User: I have a nanobody designed against an XRE family transcriptional regulator from Enterobacterales.

Target: MSSDYEKKLKEIRVSEGLTQAEFADITGVNIGTIKNYESGNREVGLSVVDRVIKSRDFEKYTIWLMTGKTNEAAGQISPSLSPDGQERTSPSQTSRKTGTRRG

Starting nanobody: ELQLVESGGGLVQAGGSLTVSCAASGSTLSGLIVGWSRQAPGKERELVAEIGARGSINYADTVKGRFTISRDNAKNTLYLQMNSLKPEDTAMYYCAALGPDPRTGLGRLYWGQGTQVTVSG

Backbone model:
Amino acid sequence: MSSDYEKKLKEIRVSEGLTQAEFADITGVNIGTIKNYESGNREVGLSVVDRVIKSRDFEKYTIWLMTGKTNEAAGQISPSLSPDGQERTSPSQTSRKTGTRRG
Amino acid sequence: ELQLVESGGGLVQAGGSLTVSCAASGSTLSGLIVGWSRQAPGKERELVAEIGARGSINYADTVKGRFTISRDNAKNTLYLQMNSLKPEDTAMYYCAALGPDPRTGLGRLYWGQGTQVTVSG
């Protein structure tokens, strides 16, 4: 599981406060592809990762996406579940309902 | 550090077949997302085929049914078998893999130098 890209990509999307449709618009990834990898139906491929790391809004997550680590000196950060992108402190940080997936 | 070297390109007649190879060294391809992209002069680089981290395979519509991607983990080598080649397949073919850079701990998309495939006719 050194390559759990599906989970990490969802964390990026959720931490940015984006719907699947908004994430698709920004990255150029087909929304059906996003729905499939977030549901576990399909593996993420090169094109999905390539499109995300080339997106100006998400290039800052590149190192974390690939290694799980950050590099503050290079401006490389991890996502969080808050809408403003602050570092996530625990899986139960969100109150119930605020993490409602809109589907 | 992962290094990728493509080989097997060349000149082939339309309708012919060719297999290109990508030898990896410095790290294993096993478990990585790997694939082939191509770039023709004056065009954007396009994904041709890929293998996901758990082994799923995907092809660009333009090559589906004619190209086959495979990985031999024992030889640490990625292949692209190309059949029924068309002049439109003429391009520089690049091997790609997603992996960490062990020297810096940074992640990156690794590319080879490319191998030229030219389809005449």

How does it sit on the target?

Expert: It has no reliably predicted placement. Structures and binding effects here all come from a computer model's assessment, not from measurement. Residues are numbered sequentially along each chain, without an antibody scheme, and each round is compared with the parent, the best design so far.

User: What do A53S, R54N and S56Y in CDR2 do, with G107Y in CDR3?

Expert: They are expected to hurt, so the start remains the parent. The binder loses a positive charge and gains two aromatic rings, but neither design is placed well enough for contacts to explain the result.

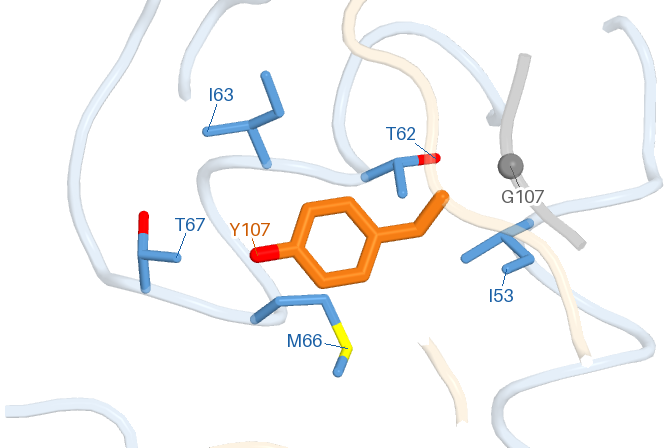
G107Y near target T62, I63 and M66, with old side chains gray, new ones orange and target residues blue. In every panel, a dashed line is a polar contact in that particular model; the text counts only contacts that most of the models share.

User: And G52P and R54M in CDR2, with L98I and R108L in CDR3?

Expert: Predicted binding is weaker, and none is kept. Proline restricts the CDR2 backbone and two arginines become hydrophobic. With the placement still uncertain, the cause is unclear.

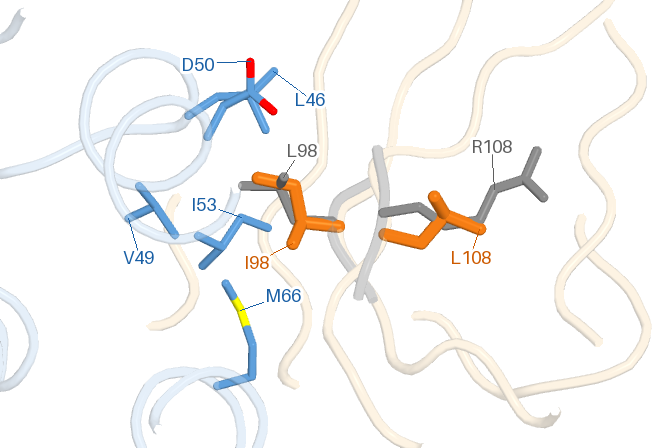
L98I and R108L beside target L46, V49, I53 and M66.

User: What about V34M in CDR1 with A53K?

Expert: This pair is inferior by the score, so the start stays. Both side chains lengthen and one gains a charge, but there are again no dependable contacts to interpret.

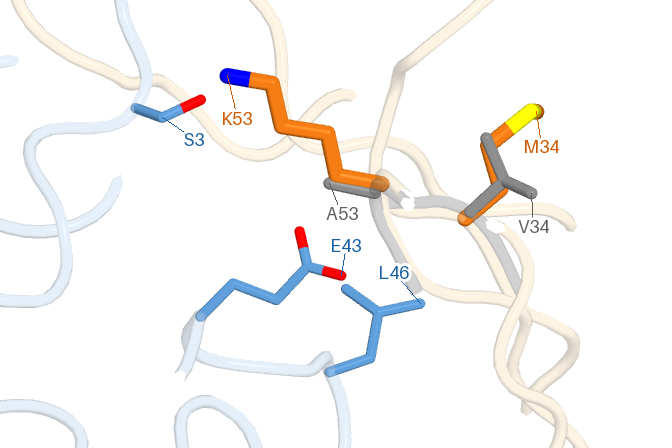
A53K and V34M with target S3, E43 and L46.

User: What if L98I and G107Y are combined alone?

Expert: Predicted binding is much stronger, and this becomes the parent. The nanobody now has a defined position against the target's helices. Its I98 packs against target L46, V49, D50 and M66, while its Y107 covers target T62, I63, M66 and T67. A branched aliphatic chain and a broad ring plausibly suit this largely nonpolar surface. Each edit appeared earlier in a losing set, so their effect seems to depend on their company.

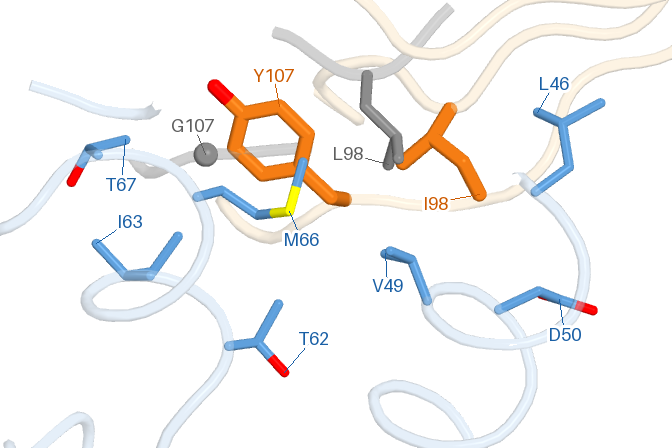
L98I and G107Y with target L46, V49, I63 and M66.

User: How do I33E and G35L in CDR1 fare, with N58D and L106I?

Expert: They are predicted to destabilize the complex greatly and are dropped. The variant has no clear placement. In the parent, binder I33 nestles against target Y5, G45, L46 and V49, where a carboxylate would probably be costly to bury. Binder G35 just grazes target L46, so leucine might crowd it, although neither edit is isolated.

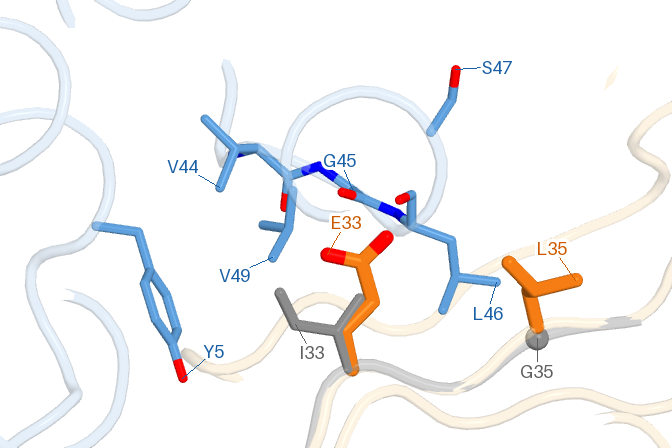
I33E and G35L overlaid on the parent's pose, near target Y5, L46 and V49.

User: What about G35F, R54K, G105M and L106Y?

Expert: The set is far inferior by the score, leaving the parent unchanged. The parent's L106 lies against target E59, T62, I63 and Q76, and its G35 and G105 skim target L46 and I63, respectively. Added bulk may not fit, but the variant's position is too uncertain to tell, and R54K cannot be judged separately.

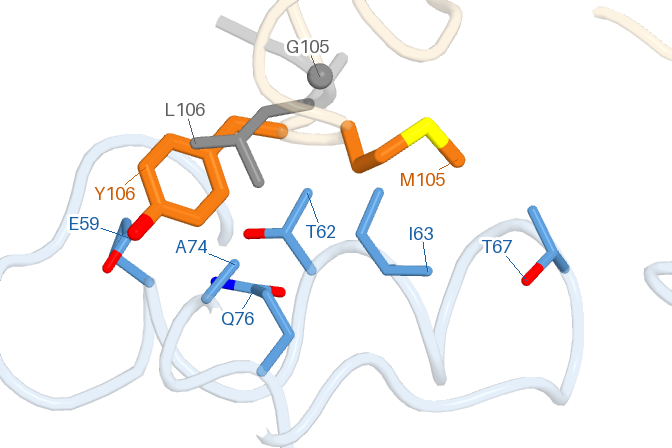
L106Y and G105M overlaid near target E59, T62, I63 and Q76.

User: And G55I with R108L?

Expert: Predicted binding is much weaker, so both are discarded. The variant cannot be placed reliably, although the parent's G55 only brushes target E43 and its R108 only brushes target I53. Such light contacts don't explain the loss. Perhaps CDR2 needs glycine's backbone freedom.

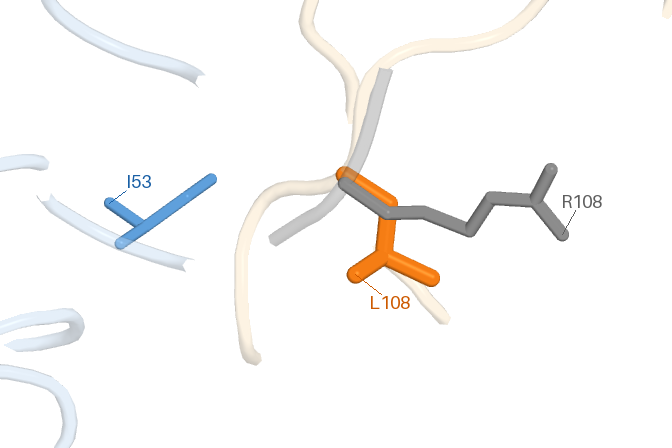
R108L overlaid beside target I53.

User: What happens with V34Y, R54N, G55Y and N58D?

Expert: These are expected to hurt badly, and the parent stays. Its R54 forms salt bridges with target D4, E6 and E43, an acidic cluster that short, neutral asparagine cannot engage in the same way. That may contribute to the loss of a defined pose, as may the two bulky tyrosines.

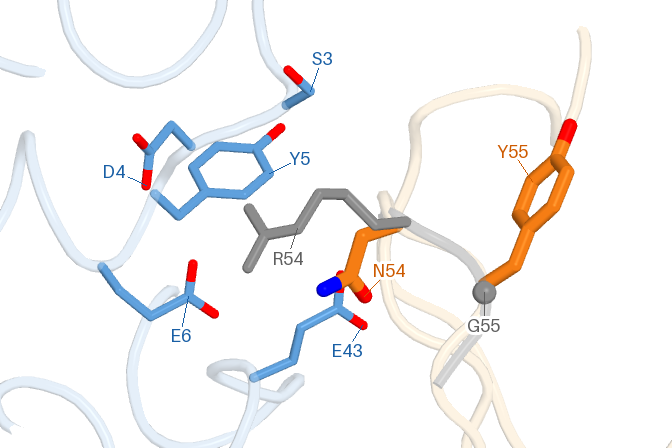
R54N and G55Y overlaid near target D4, E6 and E43.

User: How about E50W, L106I, Y107G and R108V?

Expert: The complex is predicted to be far less stable, so none carries forward. In the parent's CDR2, E50 rests on target G45 and hydrogen-bonds to the backbone of target L46. Tryptophan cannot accept that bond, and Y107G strips a ring from the helical patch. Either could help explain why no clear pose remains.

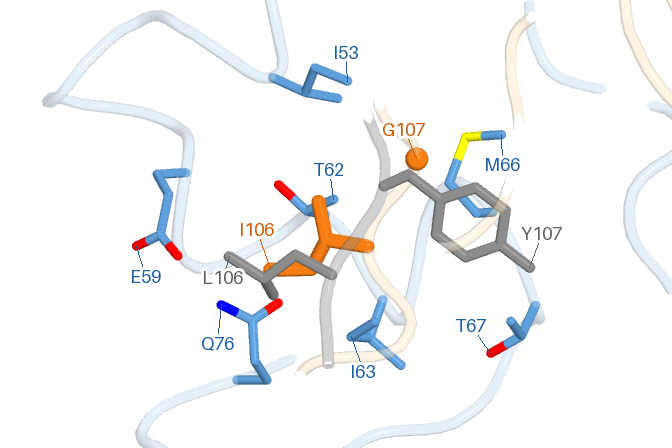
L106I and Y107G overlaid near target T62, I63 and M66.

User: And E50R, G52R, I98L and Y107A?

Expert: Predicted binding is much weaker, and the parent is retained. The variant's placement is unresolved. Arginine reverses the charge at binder position 50 and adds bulk at 52, where glycine lightly meets target E43 and V44. Both CDR3 residues packing against target M66 change too, so blame cannot be assigned.

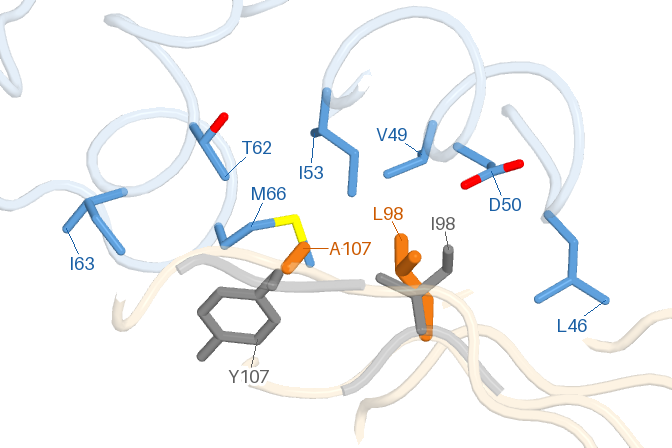
Y107A and I98L overlaid near target L46, V49, I63 and M66.

User: What does Y107G do with R108Y?

Expert: The pair is expected to hurt and is not kept. Binder G107 makes no lasting contact, and Y108 only grazes target M66. Elsewhere, binder I33, I98 and L106 lose their packing against target V49, D50 and E59, respectively. A ring one position along apparently doesn't replace the original.

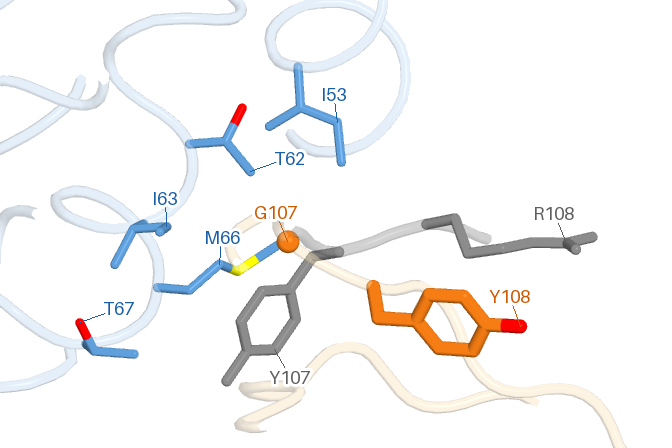
Y107G and R108Y with target I53, I63 and M66.

User: And Y107M with R108Y?

Expert: This is far inferior to the parent by the score and is also dropped. No dependable pose remains. With binder Y108 present, methionine at 107 fares worse than glycine, which suggests that hydrophobicity alone is not enough there.

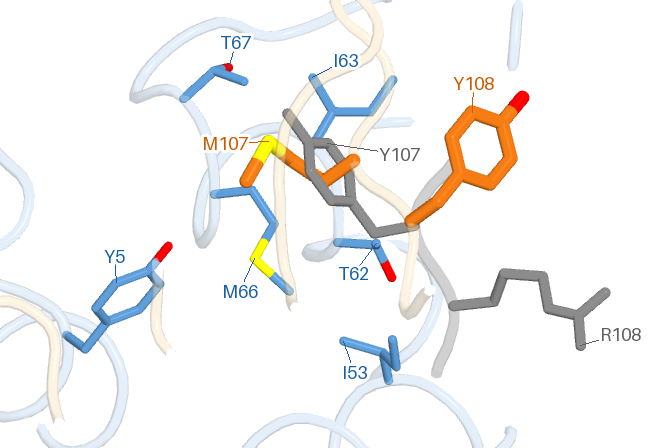
Y107M and R108Y with target T62, I63, M66 and T67.

User: What about G52L, A53S, I98L and Y107L?

Expert: They are predicted to destabilize the complex substantially, so the parent stands. Binder L52 gains packing against target E43 and V44, and binder S53 still meets target Y5. However, binder L98 lacks isoleucine's packing with target D50 and M66, and binder L107 trades target I63 and T67 for I53. Binder I33 and L106 also lose contacts. A poorer fit along the helices may outweigh the added CDR2 contact.

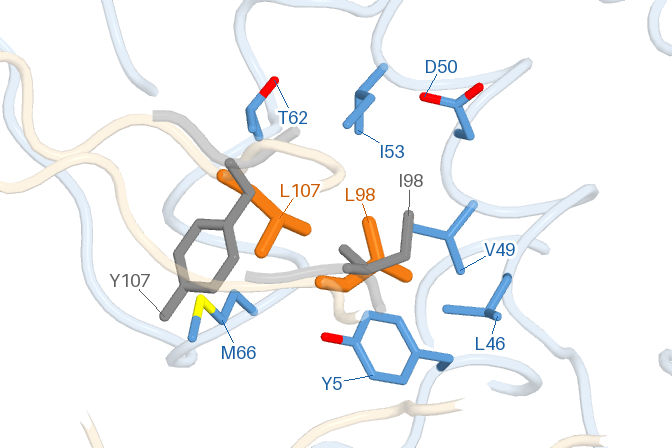
Y107L and I98L with target L46, V49, I53 and M66.

User: How do P100L, D101S, Y107G and L109K fare, all in CDR3?

Expert: They are expected to help, and all four enter the parent. Binder L100 packs against target M66, where proline made no steady contact. Binder K109 keeps leucine's packing with target D50 and adds a salt bridge. Binder S101, like the aspartate before it, has no steady partner.

There are costs: binder G107 only skims the helices, and binder L106 loses target T62. The new packing and charge pairing plausibly compensate, making the tyrosine dispensable here, but no single edit can take the credit.

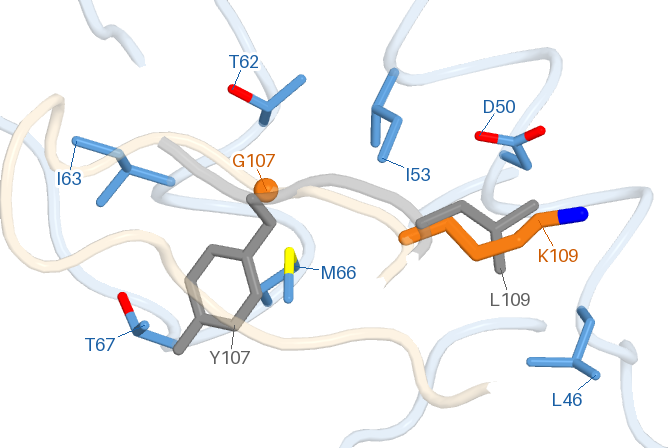
Y107G and L109K with target D50, I53, T62 and M66.

User: What about S56Y with G107I?

Expert: Predicted binding is far weaker, and neither is kept. The parent's S56 hydrogen-bonds to target E43 in a loop. Tyrosine holds its hydroxyl much farther out, probably spoiling that geometry, while isoleucine may crowd the revised CDR3. Without a clear pose for the variant, both remain inferences.

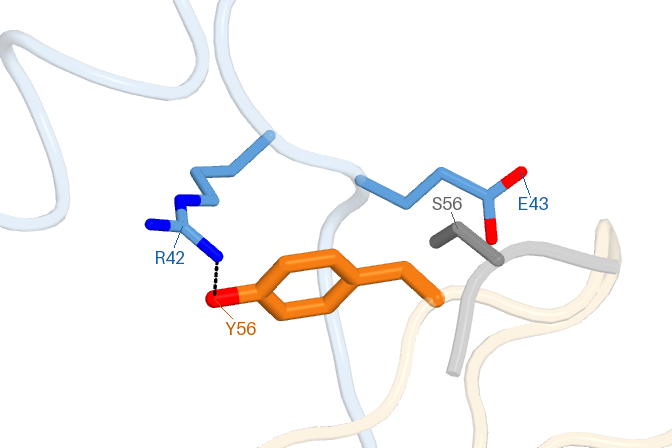
S56Y beside target R42 and E43.

User: And E50Y, R54H, G55R and S56F?

Expert: These are expected to hurt severely, so the parent stays. The placement becomes uncertain, plausibly because several polar CDR2 contacts are disturbed together. The binder loses the carboxylate that bonds to target L46's backbone and the hydroxyl that bonds to target E43, and mostly neutral histidine poorly matches the acidic cluster.

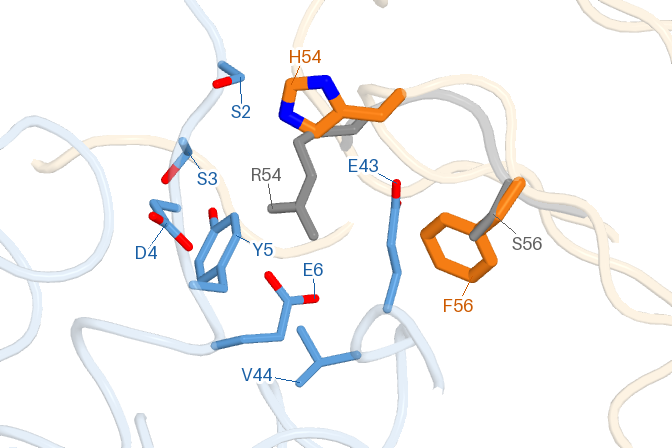
R54H and S56F overlaid near target D4, E6 and E43.

User: What do E50N and G52N do?

Expert: By the score, the variant is far inferior, and it is set aside. It sits differently, with binder N50 and N52 hydrogen-bonding to the backbone of target S15 and G17. The old residues faced target E43 through L46, and the new bonds apparently don't make up for leaving that site.

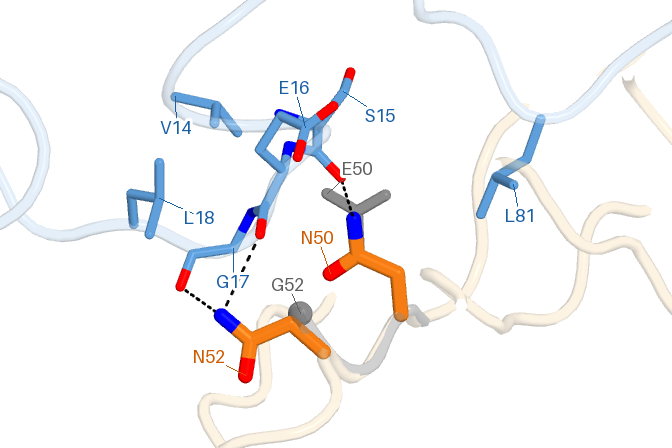
E50N and G52N near target S15 and G17, with the old binder overlaid.

User: How about R54K with G99A?

Expert: This pair is predicted to stabilize the complex and is carried forward. Binder K54 keeps the salt bridges to target D4 and E6 and the backbone hydrogen bond to target E43. It loses the E43 salt bridge, and packs against target D4 in place of S2. In CDR3, A99 only brushes target M66, as glycine did. Alanine may stiffen the loop, but the contacts don't clearly explain the gain or separate the edits.

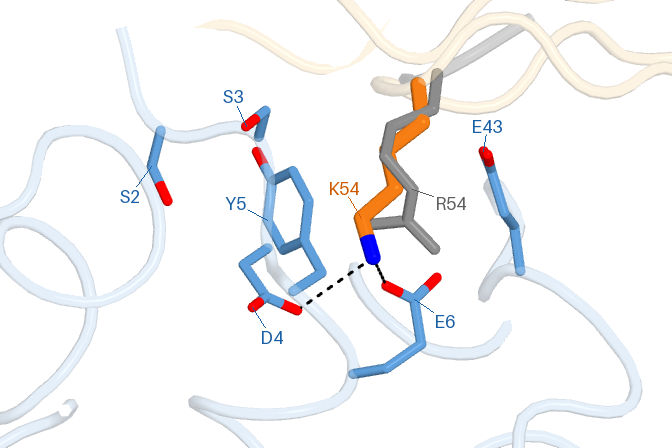
R54K with target S2, D4, E6 and E43.

User: Which design ranks highest overall?

Expert: That variant does, with much stronger predicted binding than the start and a confidently modelled interface. It differs from the start by R54K, L98I, G99A, P100L, D101S and L109K.

Its sequence: ELQLVESGGGLVQAGGSLTVSCAASGSTLSGLIVGWSRQAPGKERELVAEIGAKGSINYADTVKGRFTISRDNAKNTLYLQMNSLKPEDTAMYYCAAIALSPRTGLGRKYWGQGTQVTVSG

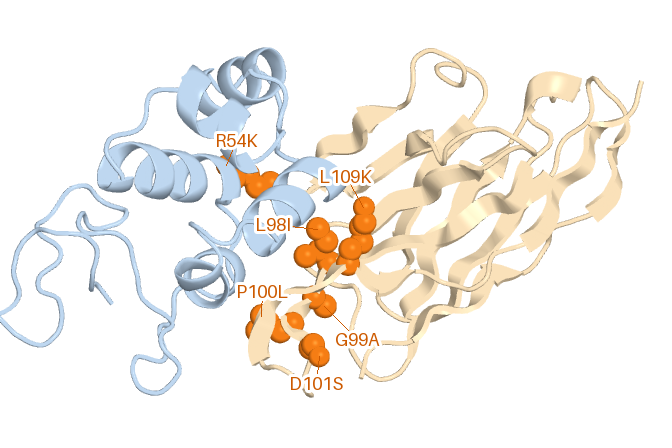
The whole complex, with the target pale blue, the binder pale orange and side chains that differ from the start as orange spheres.

User: What does this target want from a binder?

Expert: The predictions favor a nonpolar center flanked by complementary charges. In the center, binder I33 covers target Y5, G45, L46 and V49, with the small binder A53 also against Y5. Binder I98 spans target L46, V49, D50 and M66, and binder L100 adds packing against M66. Tyrosine at binder 107 suits the helical patch in one CDR3 context, while glycine serves alongside L100, S101 and K109.

On the flanks, they favor positive side chains at binder 54, facing target D4 and E6, and at binder 109, facing target D50. They also favor binder E50 as a hydrogen-bond acceptor for target L46's backbone, and a short hydroxyl at binder 56 for target E43.

They disfavor sets that put a charge at binder 33, remove the charge at 54, replace E50, put a ring at 56, or enlarge the glycines at 35, 52 and 55. Those edits all came in combinations, so each is a caution rather than a separately established rule.